# Editing a minibinder against gamma-glutamylcyclotransferase

The starting design was a 78-residue minibinder that laid its second helix and C-terminal tail against gamma-glutamylcyclotransferase from Candidatus Nitrosopelagicus sp. Every structure and binding outcome here was computed, and nothing was measured.

Target sequence: MNNPSKIMYFAYGSNLCIRQMDNRCPSNSKIGIGKLQGYRWIISARGYANVVKSSNDDVWGVIYEISMLDEEKLDVYEGVSTKCYLKDNLEILIDGKIENCLTYVDPVTDIGIPTSTYANVINEGLLDSKLPEQYVEKYLKPKITL

Starting binder: NEEEKLEIILRILLAIVQARIIRLQRIIYGSSSDSDSNLSEEEYERLEKERNKYYALEVRLKELLEDNGFDDDEDVQQ

Folding the sequences together gives this model.
């Protein structure tokens, strides 16, 4: 039976880590990887991953299918009620097809540095997700090897 | 003991920094109803730079808590 309440969610930060995602969103199903075109991956001044519009850049991430209950849990973790991260639906390229995916975007766009713990969770997620090496080397490794 | 004193000091400093971030966020994104100020773009940029200095302090304090084994908190925002 299809569940019409399932939501496609695009993860680009610490939720690349399957262990963490399984804890946060118990009903998740990993669909694969996808590409957010025209955005650049950063560590913001808040110390967490963000995506900012940048026409010559792309962001790779993992696509999860999640329940509405999982979305409610994510909203808490992302601080939606206090406007830490804001919810958006962005077009993600998945196997040559565009899908609208739930994405959390931080209004803070200035550059910062993460904690060692946060960086380590992202590194674990990179082992899980197998994003393109060129993407990881260009954007993520310089920021999370601290 | 001295380890407990260090943890308390770090957590107090973190709370002070976080309170200052909250105050700056209120000014940047939501003015007081008592104030009819139209902050210039330059004043908004200055306030954002000040807030970002406190974000950097917050990250450093969290790192110190982690390095000393004090932080088992799983309330991590992304």
């Amino acid at each position: 039976m299809n569940n019409p309440s399932k939501i496609m969610y695009f993860a680009y930060g610490s939720n690349l880590c399957i262990r963490q995602m399984d804890n946060r969103c118990p009903s998740n199903s990993k669909i694969g990887i996808g590409k957010l075109q025209g955005y650049r991956w950063i560590i913001s001044a808040r110390g967490y991953a963000n995506v900012v519009k940048s026409s010559n850049d792309d962001v790779w991430g993992v696509i999860y299918e999640i329940s509405m209950l999982d979305e409610e849990k994510l909203d808490v973790y992302e601080g939606v009620s206090t406007k830490c991260y804001l919810k958006d639906n962005l077009e993600i390229l998945i196997d040559g097809k565009i899908e609208n995916c739930l994405t959390y975007v931080d209004p803070v766009t200035d550059i910062g540095i993460p904690t060692s713990t946060y960086a380590n969770v992202i590194n674990e997620g990179l082992l899980d997700s197998k994003l393109p090496e060129q993407y990881v080397e260009k954007y993520l490794k310089p920021k999370i090897t601290l | 003991n001295e380890e407990e004193k260090l943890e308390i000091i770090l957590r107090i400093l973190l709370a002070i920094v976080q309170a200052r971030i909250i105050r700056l966020q209120r000014i940047i994104y939501g003015s007081s109803s008592d104030s009819d100020s139209n902050l210039s773009e330059e004043e908004y940029e200055r306030l954002e730079k000040e807030r970002n200095k406190y974000y950097a302090l917050e990250v450093r304090l969290k790192e110190l808590l982690e390095d000393n084994g004090f932080d088992d908190d799983e309330d991590v925002q992304q």

Along that helix, binder N52 and Y55 rested against target A45 and hydrogen-bonded to target D110 and R46, respectively. Binder E63 and E66 bonded to target S116 and T117. In the tail, binder Q77 lay against target Y48, while the backbones of binder V76 and Q78 bonded to target R24 and E78. All edits were made to the binder, each step building on the running best.

## Step 1: E63Q

Binder E63, in the second helix, hydrogen-bonded to the side chain and backbone of target S116. The predicted outcome of E63Q for target engagement was an improvement, and it became the running best.

Glutamine kept those bonds, and binder Y29 gained contact with target K83. A neutral amide may suit this site because it can bond without the cost of partly burying a charge.

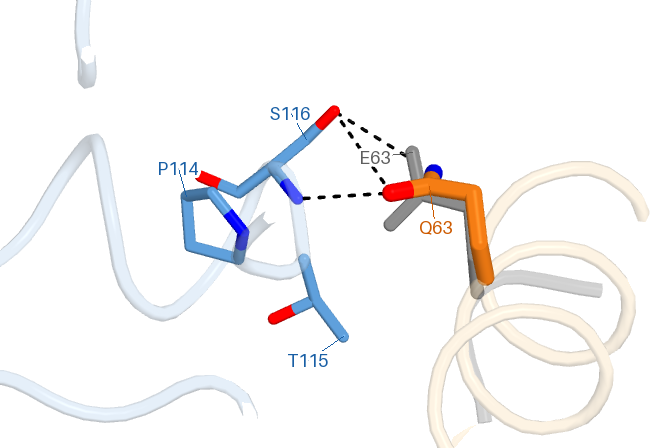
E63Q beside target P114, T115 and S116, with the old side chain gray, the new one orange and target residues blue. Throughout, dashed lines are the polar contacts of just the one model drawn; the description keeps to bonds found in a majority of the models.

## Step 2: D73E

Binder D73, in the tail, had no lasting hold on the target. Predicted affinity following D73E was about level with the running best, which stayed in place.

The longer acid also found no partner, probably explaining the indifference, although the binder's Q78 backbone gained a bond to target S14.

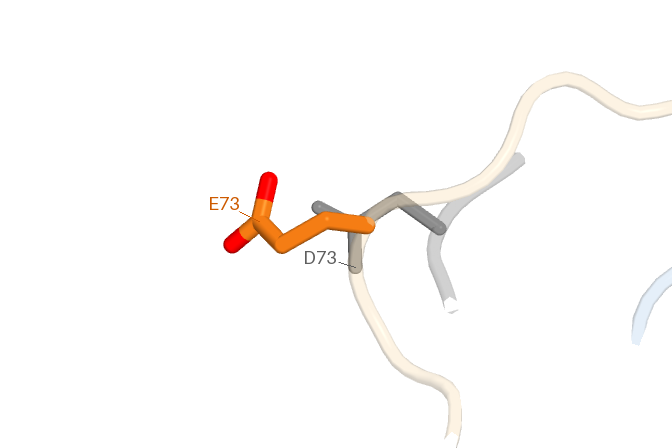
D73E, with no target residue near enough to draw.

## Step 3: K62D/D73E/E74S

Binder K62, in the second helix, grazed target Y48 and T115, while D73 and E74 were free of the target. With K62D/D73E/E74S, the modelled complex seemed far more loosely bound.

No reliable placement emerged. Since D73E alone had been harmless, suspicion fell on the charge reversal at 62 or the loss of E74.

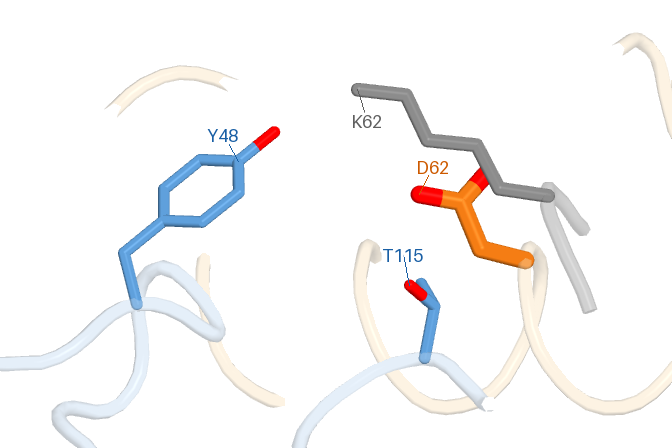
K62D near target Y48 and T115.

## Step 4: R51K/Q63R/V76A

Binder R51 brushed target V108, Q63 bonded to target S116, and V76 met target R24 and Y118. R51K/Q63R/V76A, placed in the running best, was predicted to be strongly unfavorable to binding.

The binder could not be positioned with confidence. Arginine may be too long for the serine site, and alanine offers less packing surface, but neither effect was isolated.

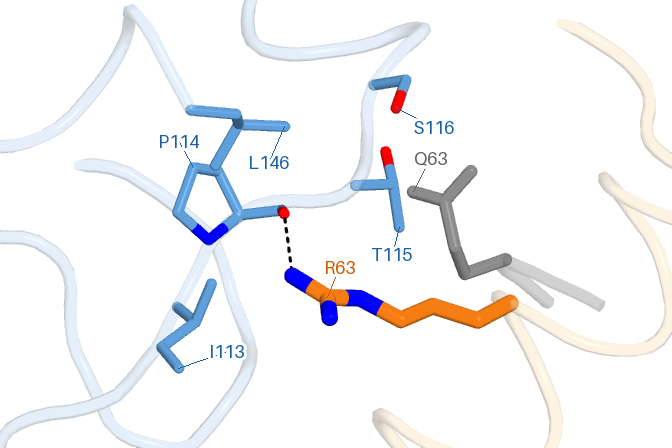
Q63R near target I113, P114, T115, S116 and L146.

## Step 5: K62R/Q63E/E66D

Binder K62 skimmed target Y48 and T115, Q63 bonded to target S116, and E66 bonded to target T115 and T117. For K62R/Q63E/E66D, the computed binding verdict was unfavorable.

Arginine kept lysine's light contacts, but the shorter D66 retained only a bond to target T117. That lost reach, together with undoing step 1, probably outweighed a new salt bridge from binder R51 to target D110.

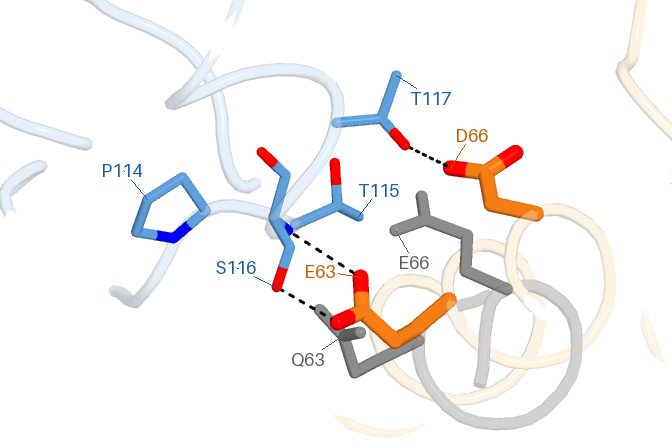
Q63E and E66D beside target P114, T115, S116 and T117.

## Step 6: D71A

Binder D71 sat in the tail without a regular target partner. The D71A variant came out at about parity in predicted affinity and was not kept.

Alanine made no lasting contact either, suggesting that this acid contributed little.

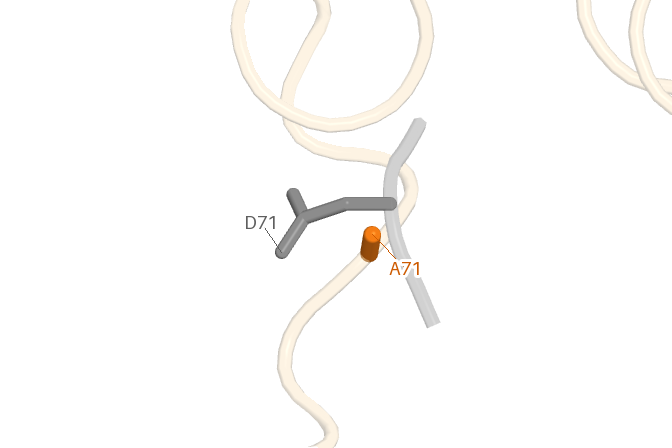
D71A, with no target residue within drawing range.

## Step 7: R51I/Q63L/Q77Y

Binder R51 lay at the edge of target V108, Q63 bonded to target S116, and Q77 leaned on target Y48. The predicted outcome of R51I/Q63L/Q77Y was a loss of engagement.

The new tyrosine spread across target R46, Y48, E78, C84 and Y85. However, I51 touched nothing consistently, and L63 rested on target T115 without bonding to S116. Added packing apparently did not make up for the lost polar contacts.

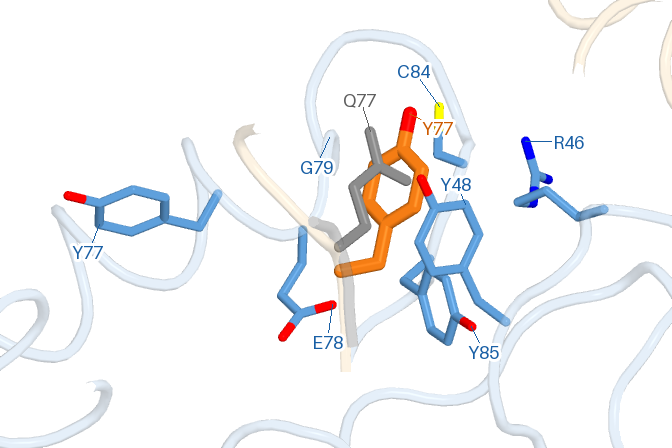
Q77Y among target R46, Y48, Y77, E78, C84 and Y85.

## Step 8: Y55L/V59F/Q77L

Binder Y55 bonded to target R46 and lay against A45 and V108. Binder V59 lightly met target A45–G47 and I113–T115, and Q77 touched target Y48. Predicted affinity following Y55L/V59F/Q77L fell sharply.

No dependable complex was found. Leucine cannot replace tyrosine's hydrogen bond, and phenylalanine may crowd a space already bordered by target on several sides.

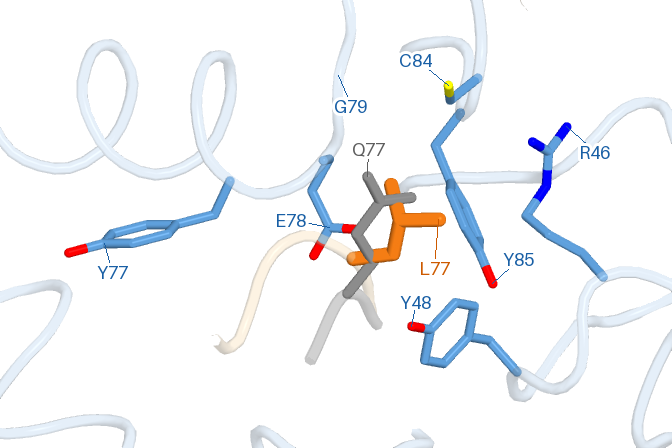
Q77L among target R46, Y48, Y77, E78, C84 and Y85.

## Step 9: K62D

Binder K62 made only glancing contact with target Y48 and T115. With K62D alone, the modelled complex seemed far more loosely bound.

The binder had no reliable placement, so this edit was enough to account for step 3. The sparse contacts do not explain such a large effect, but lysine's charge or length may matter.

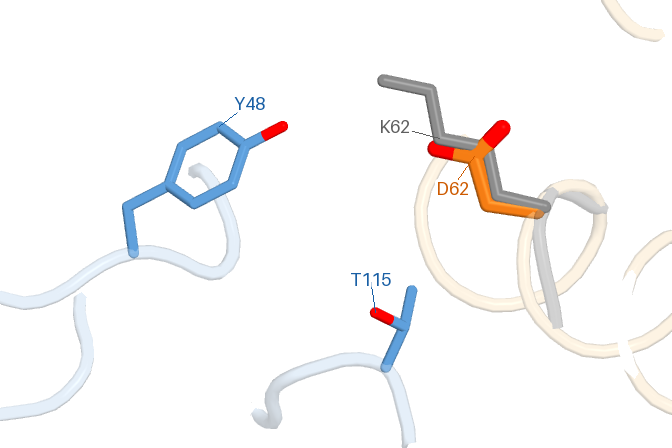
K62D overlaid on the earlier design's pose, near target Y48 and T115.

## Step 10: A56S/K62P/E66R

In the binder's second helix, A56 grazed target A45, K62 grazed target Y48 and T115, and E66 bonded to target T115 and T117. A56S/K62P/E66R appeared highly unfavorable to predicted binding.

The binding arrangement became uncertain. Proline tends to break helices, and arginine cannot accept hydrogen bonds as glutamate does, so either could have contributed.

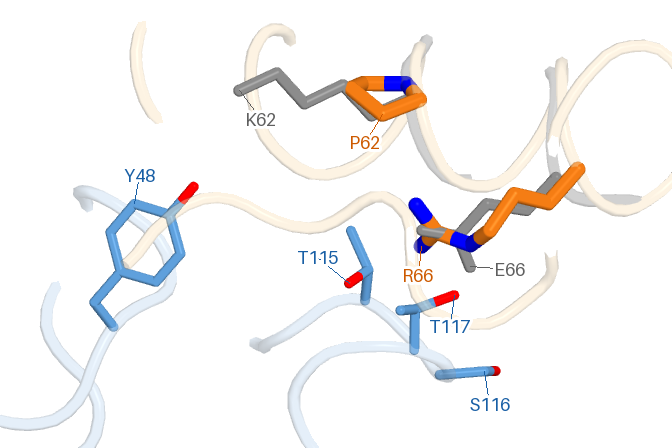
K62P and E66R overlaid on the earlier pose, near target Y48, T115, S116 and T117.

## Step 11: K62E

This edit gave binder K62, on the fringe of target Y48 and T115, a longer acid than aspartate. The computed binding verdict on K62E was strongly unfavorable.

Again no trustworthy placement emerged. Both acids had now done badly alone, whereas the arginine variant had stayed docked, pointing to charge more than length.

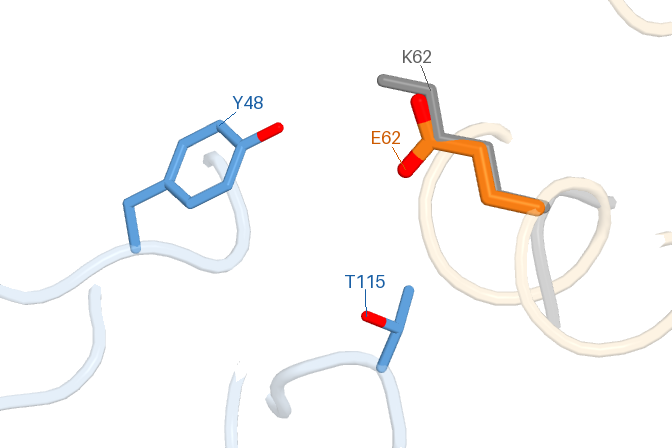
K62E overlaid on the earlier pose, near target Y48 and T115.

## Step 12: N52Y/V76T/Q77Y

Binder N52 bonded to target D110 and touched A45, V76 met target R24 and Y118, and Q77 lay against target Y48. The N52Y/V76T/Q77Y variant showed a large loss in predicted affinity.

Binder Y52 touched target V108 and D110 without the hydrogen bond, and T76 traded target Y118 for Y48. The tyrosine at 77 again packed broadly, but this evidently could not offset the other changes and may itself have been unhelpful.

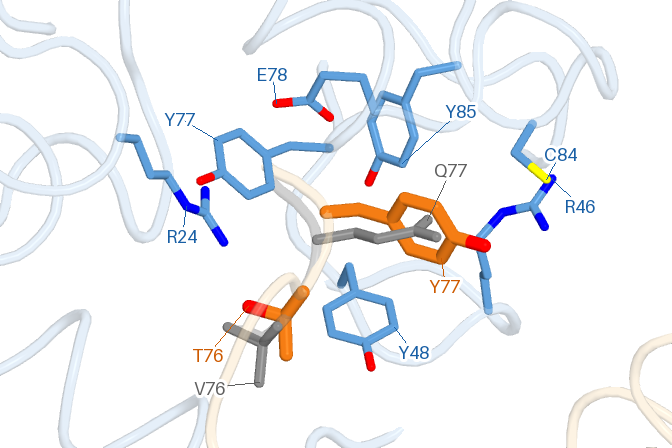
V76T and Q77Y near target R24, R46, Y48, E78 and Y85.

## Step 13: Q25H/R51F/Q78V

Binder Q25, in the first helix, brushed target T82 and K83, and R51 brushed target V108. The terminal Q78 nestled against target Y12, E78 and Y85, with hydrogen bonds to target Y9, S14, E78 and Y118. The predicted outcome of Q25H/R51F/Q78V was a large loss.

No convincing complex resulted. Replacing the well-connected glutamine with short, nonpolar valine is a plausible cause, though it was not tested alone.

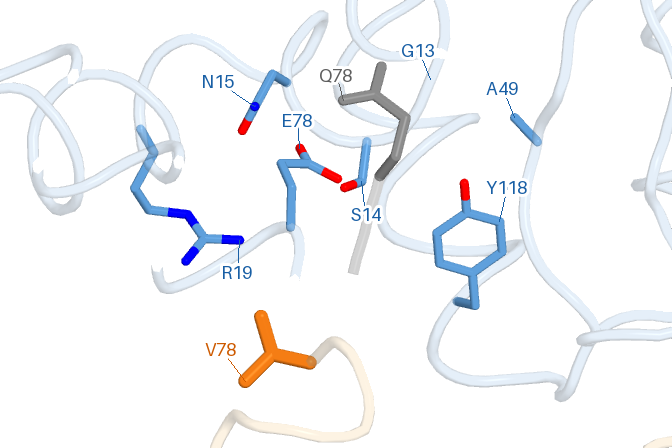
Q78V overlaid on the earlier pose, near target G13, S14, N15, E78 and Y118.

## Step 14: R11E/E58R/D75K

Binder R11 and E58, in the first and second helices, had no persistent target contacts, while tail residue D75 touched target Y77. Predicted affinity following R11E/E58R/D75K increased, making this the running best.

The contacts do not explain the gain. Binder E11 and K75 were unengaged, and R58 sat near the like-charged target R46. Binder Q78 gained contact with target Y48 but lost its links to Y9 and Y12 and its bond to E78.

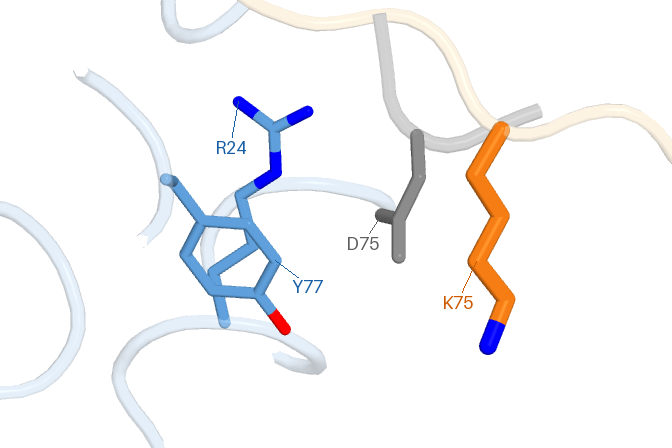
D75K near target R24 and Y77.

## Step 15: Q25W/K49Y/Q78I

Binder Q25 now bonded to the backbone of target T82, K49 formed a salt bridge with target D110, and Q78 touched target Y48. With Q25W/K49Y/Q78I, the modelled complex seemed much more loosely bound.

Binder W25 moved to target V108, Y49 had no partner, and Y29 left target K83. Although I78 settled against target Y12, E78 and Y85, the lost polar pairings probably mattered more.

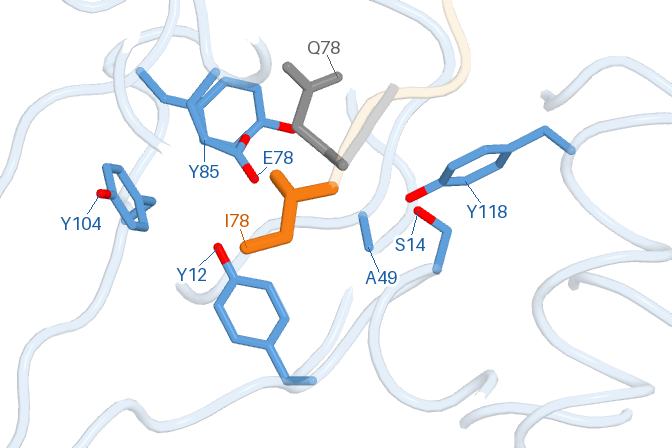
Q78I among target Y12, S14, E78, Y85 and Y118.

## Step 16: Y29A/E66A/Q77N

Binder Y29 rested on target K83, E66 bonded to target T115 and T117, and Q77 touched target Y48. Y29A/E66A/Q77N, placed in the running best, was predicted to be unfavorable to binding.

Binder A29 lost contact, A66 only skimmed target T117, and N77 grazed target R24 and Y77. Each shorter side chain gave something up, so the cost may have been shared.

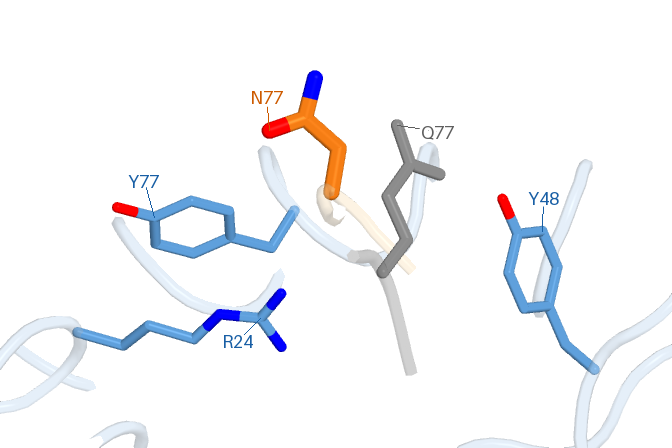
Q77N near target R24, Y48 and Y77.

## Step 17: D73E

Binder D73 still had no regular partner in the updated running best. The computed binding verdict on D73E was neutral, and it was not kept.

Glutamate again stayed clear of the target, consistent with a position that tolerates either acid.

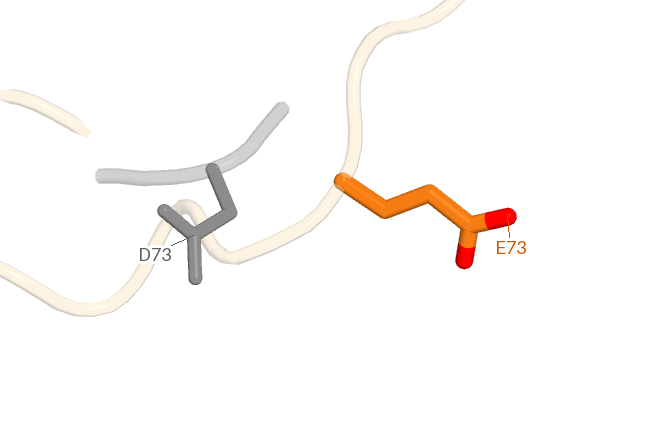
D73E with the old binder overlaid on the new pose and no target residue close enough to draw.

## Step 18: K5I/E66A/V76L

Binder K5, in the first helix, was unengaged, as V76 now was, while E66 bonded to target T115 and T117. The K5I/E66A/V76L variant lost predicted affinity.

Binder I5 stayed free, and L76 reached target Y48, Y118 and V121, its backbone bonding to R24. Alanine at 66 again gave up the threonine bonds, making it the likeliest liability.

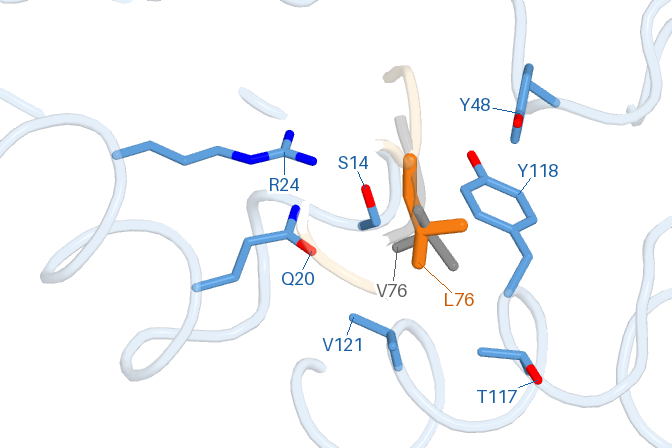
V76L among target R24, Y48, Y118 and V121.

## Step 19: I12G/K75I/V76L

Binder I12, in the first helix, and tail residues K75 and V76 all lacked lasting target contacts. The predicted outcome of I12G/K75I/V76L was an improvement, and it became the running best.

Binder G12 remained unengaged, but I75 lay against target Y77, and L76 met target Y118 and V121 while bonding through its backbone to R24. Binder Q77 gained bonds to the backbones of target Y77 and E78. Hydrophobic packing, this time with E66 intact, probably helped seat the tail, though no edit was isolated.

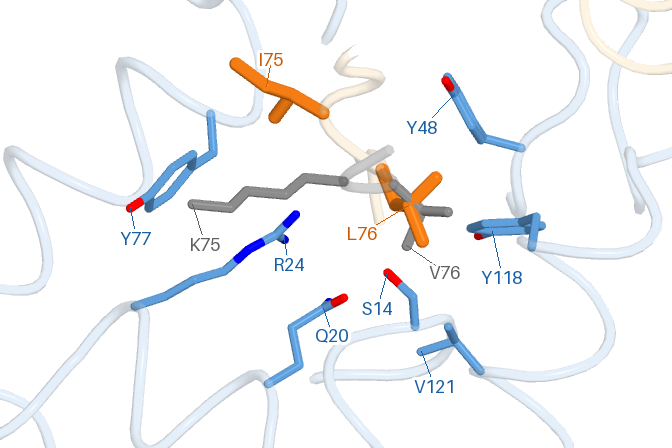
K75I and V76L near target R24, Y48, Y77, Y118 and V121.

## What the predictions favor

The overall best came from step 19. It carried R11E/I12G/E58R/E63Q/D75I/V76L, had a confidently modelled interface, and was predicted to bind far better than the start.

Final binder: NEEEKLEIILEGLLAIVQARIIRLQRIIYGSSSDSDSNLSEEEYERLEKERNKYYALRVRLKQLLEDNGFDDDEILQQ

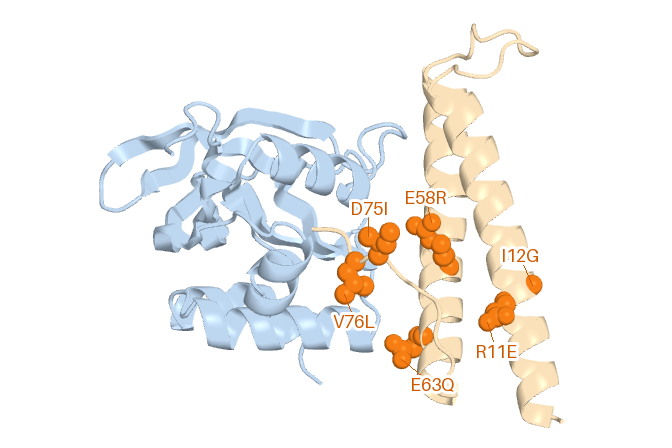
The final complex, with the target pale blue, the binder pale orange and changed side chains as orange spheres.

Along the binder's second helix, the predictions favor hydrogen-bonding side chains: N52 for target D110, Y55 for target R46, neutral Q63 for target S116, and full-length E66 for target T115 and T117. They also favor lysine at 62, despite its slight contacts. From the first helix, Q25 and Y29 hold target T82 and K83.

In the tail, they favor aliphatic residues at 75 and 76, facing target Y77, Y118 and V121. Binder E74 bonds to target Y48, and glutamines at 77 and 78 combine packing with hydrogen bonds around target Y9, S14, E78, Y85 and Y118. Positions 71 and 73 tolerated the edits tried.

The clearest thing to avoid is an acid at binder position 62. With less certainty, because the edits came in groups, the predictions also disfavor shortening E66 or trading polar contacts at 52, 55, 63, 77 and 78 for hydrophobic ones.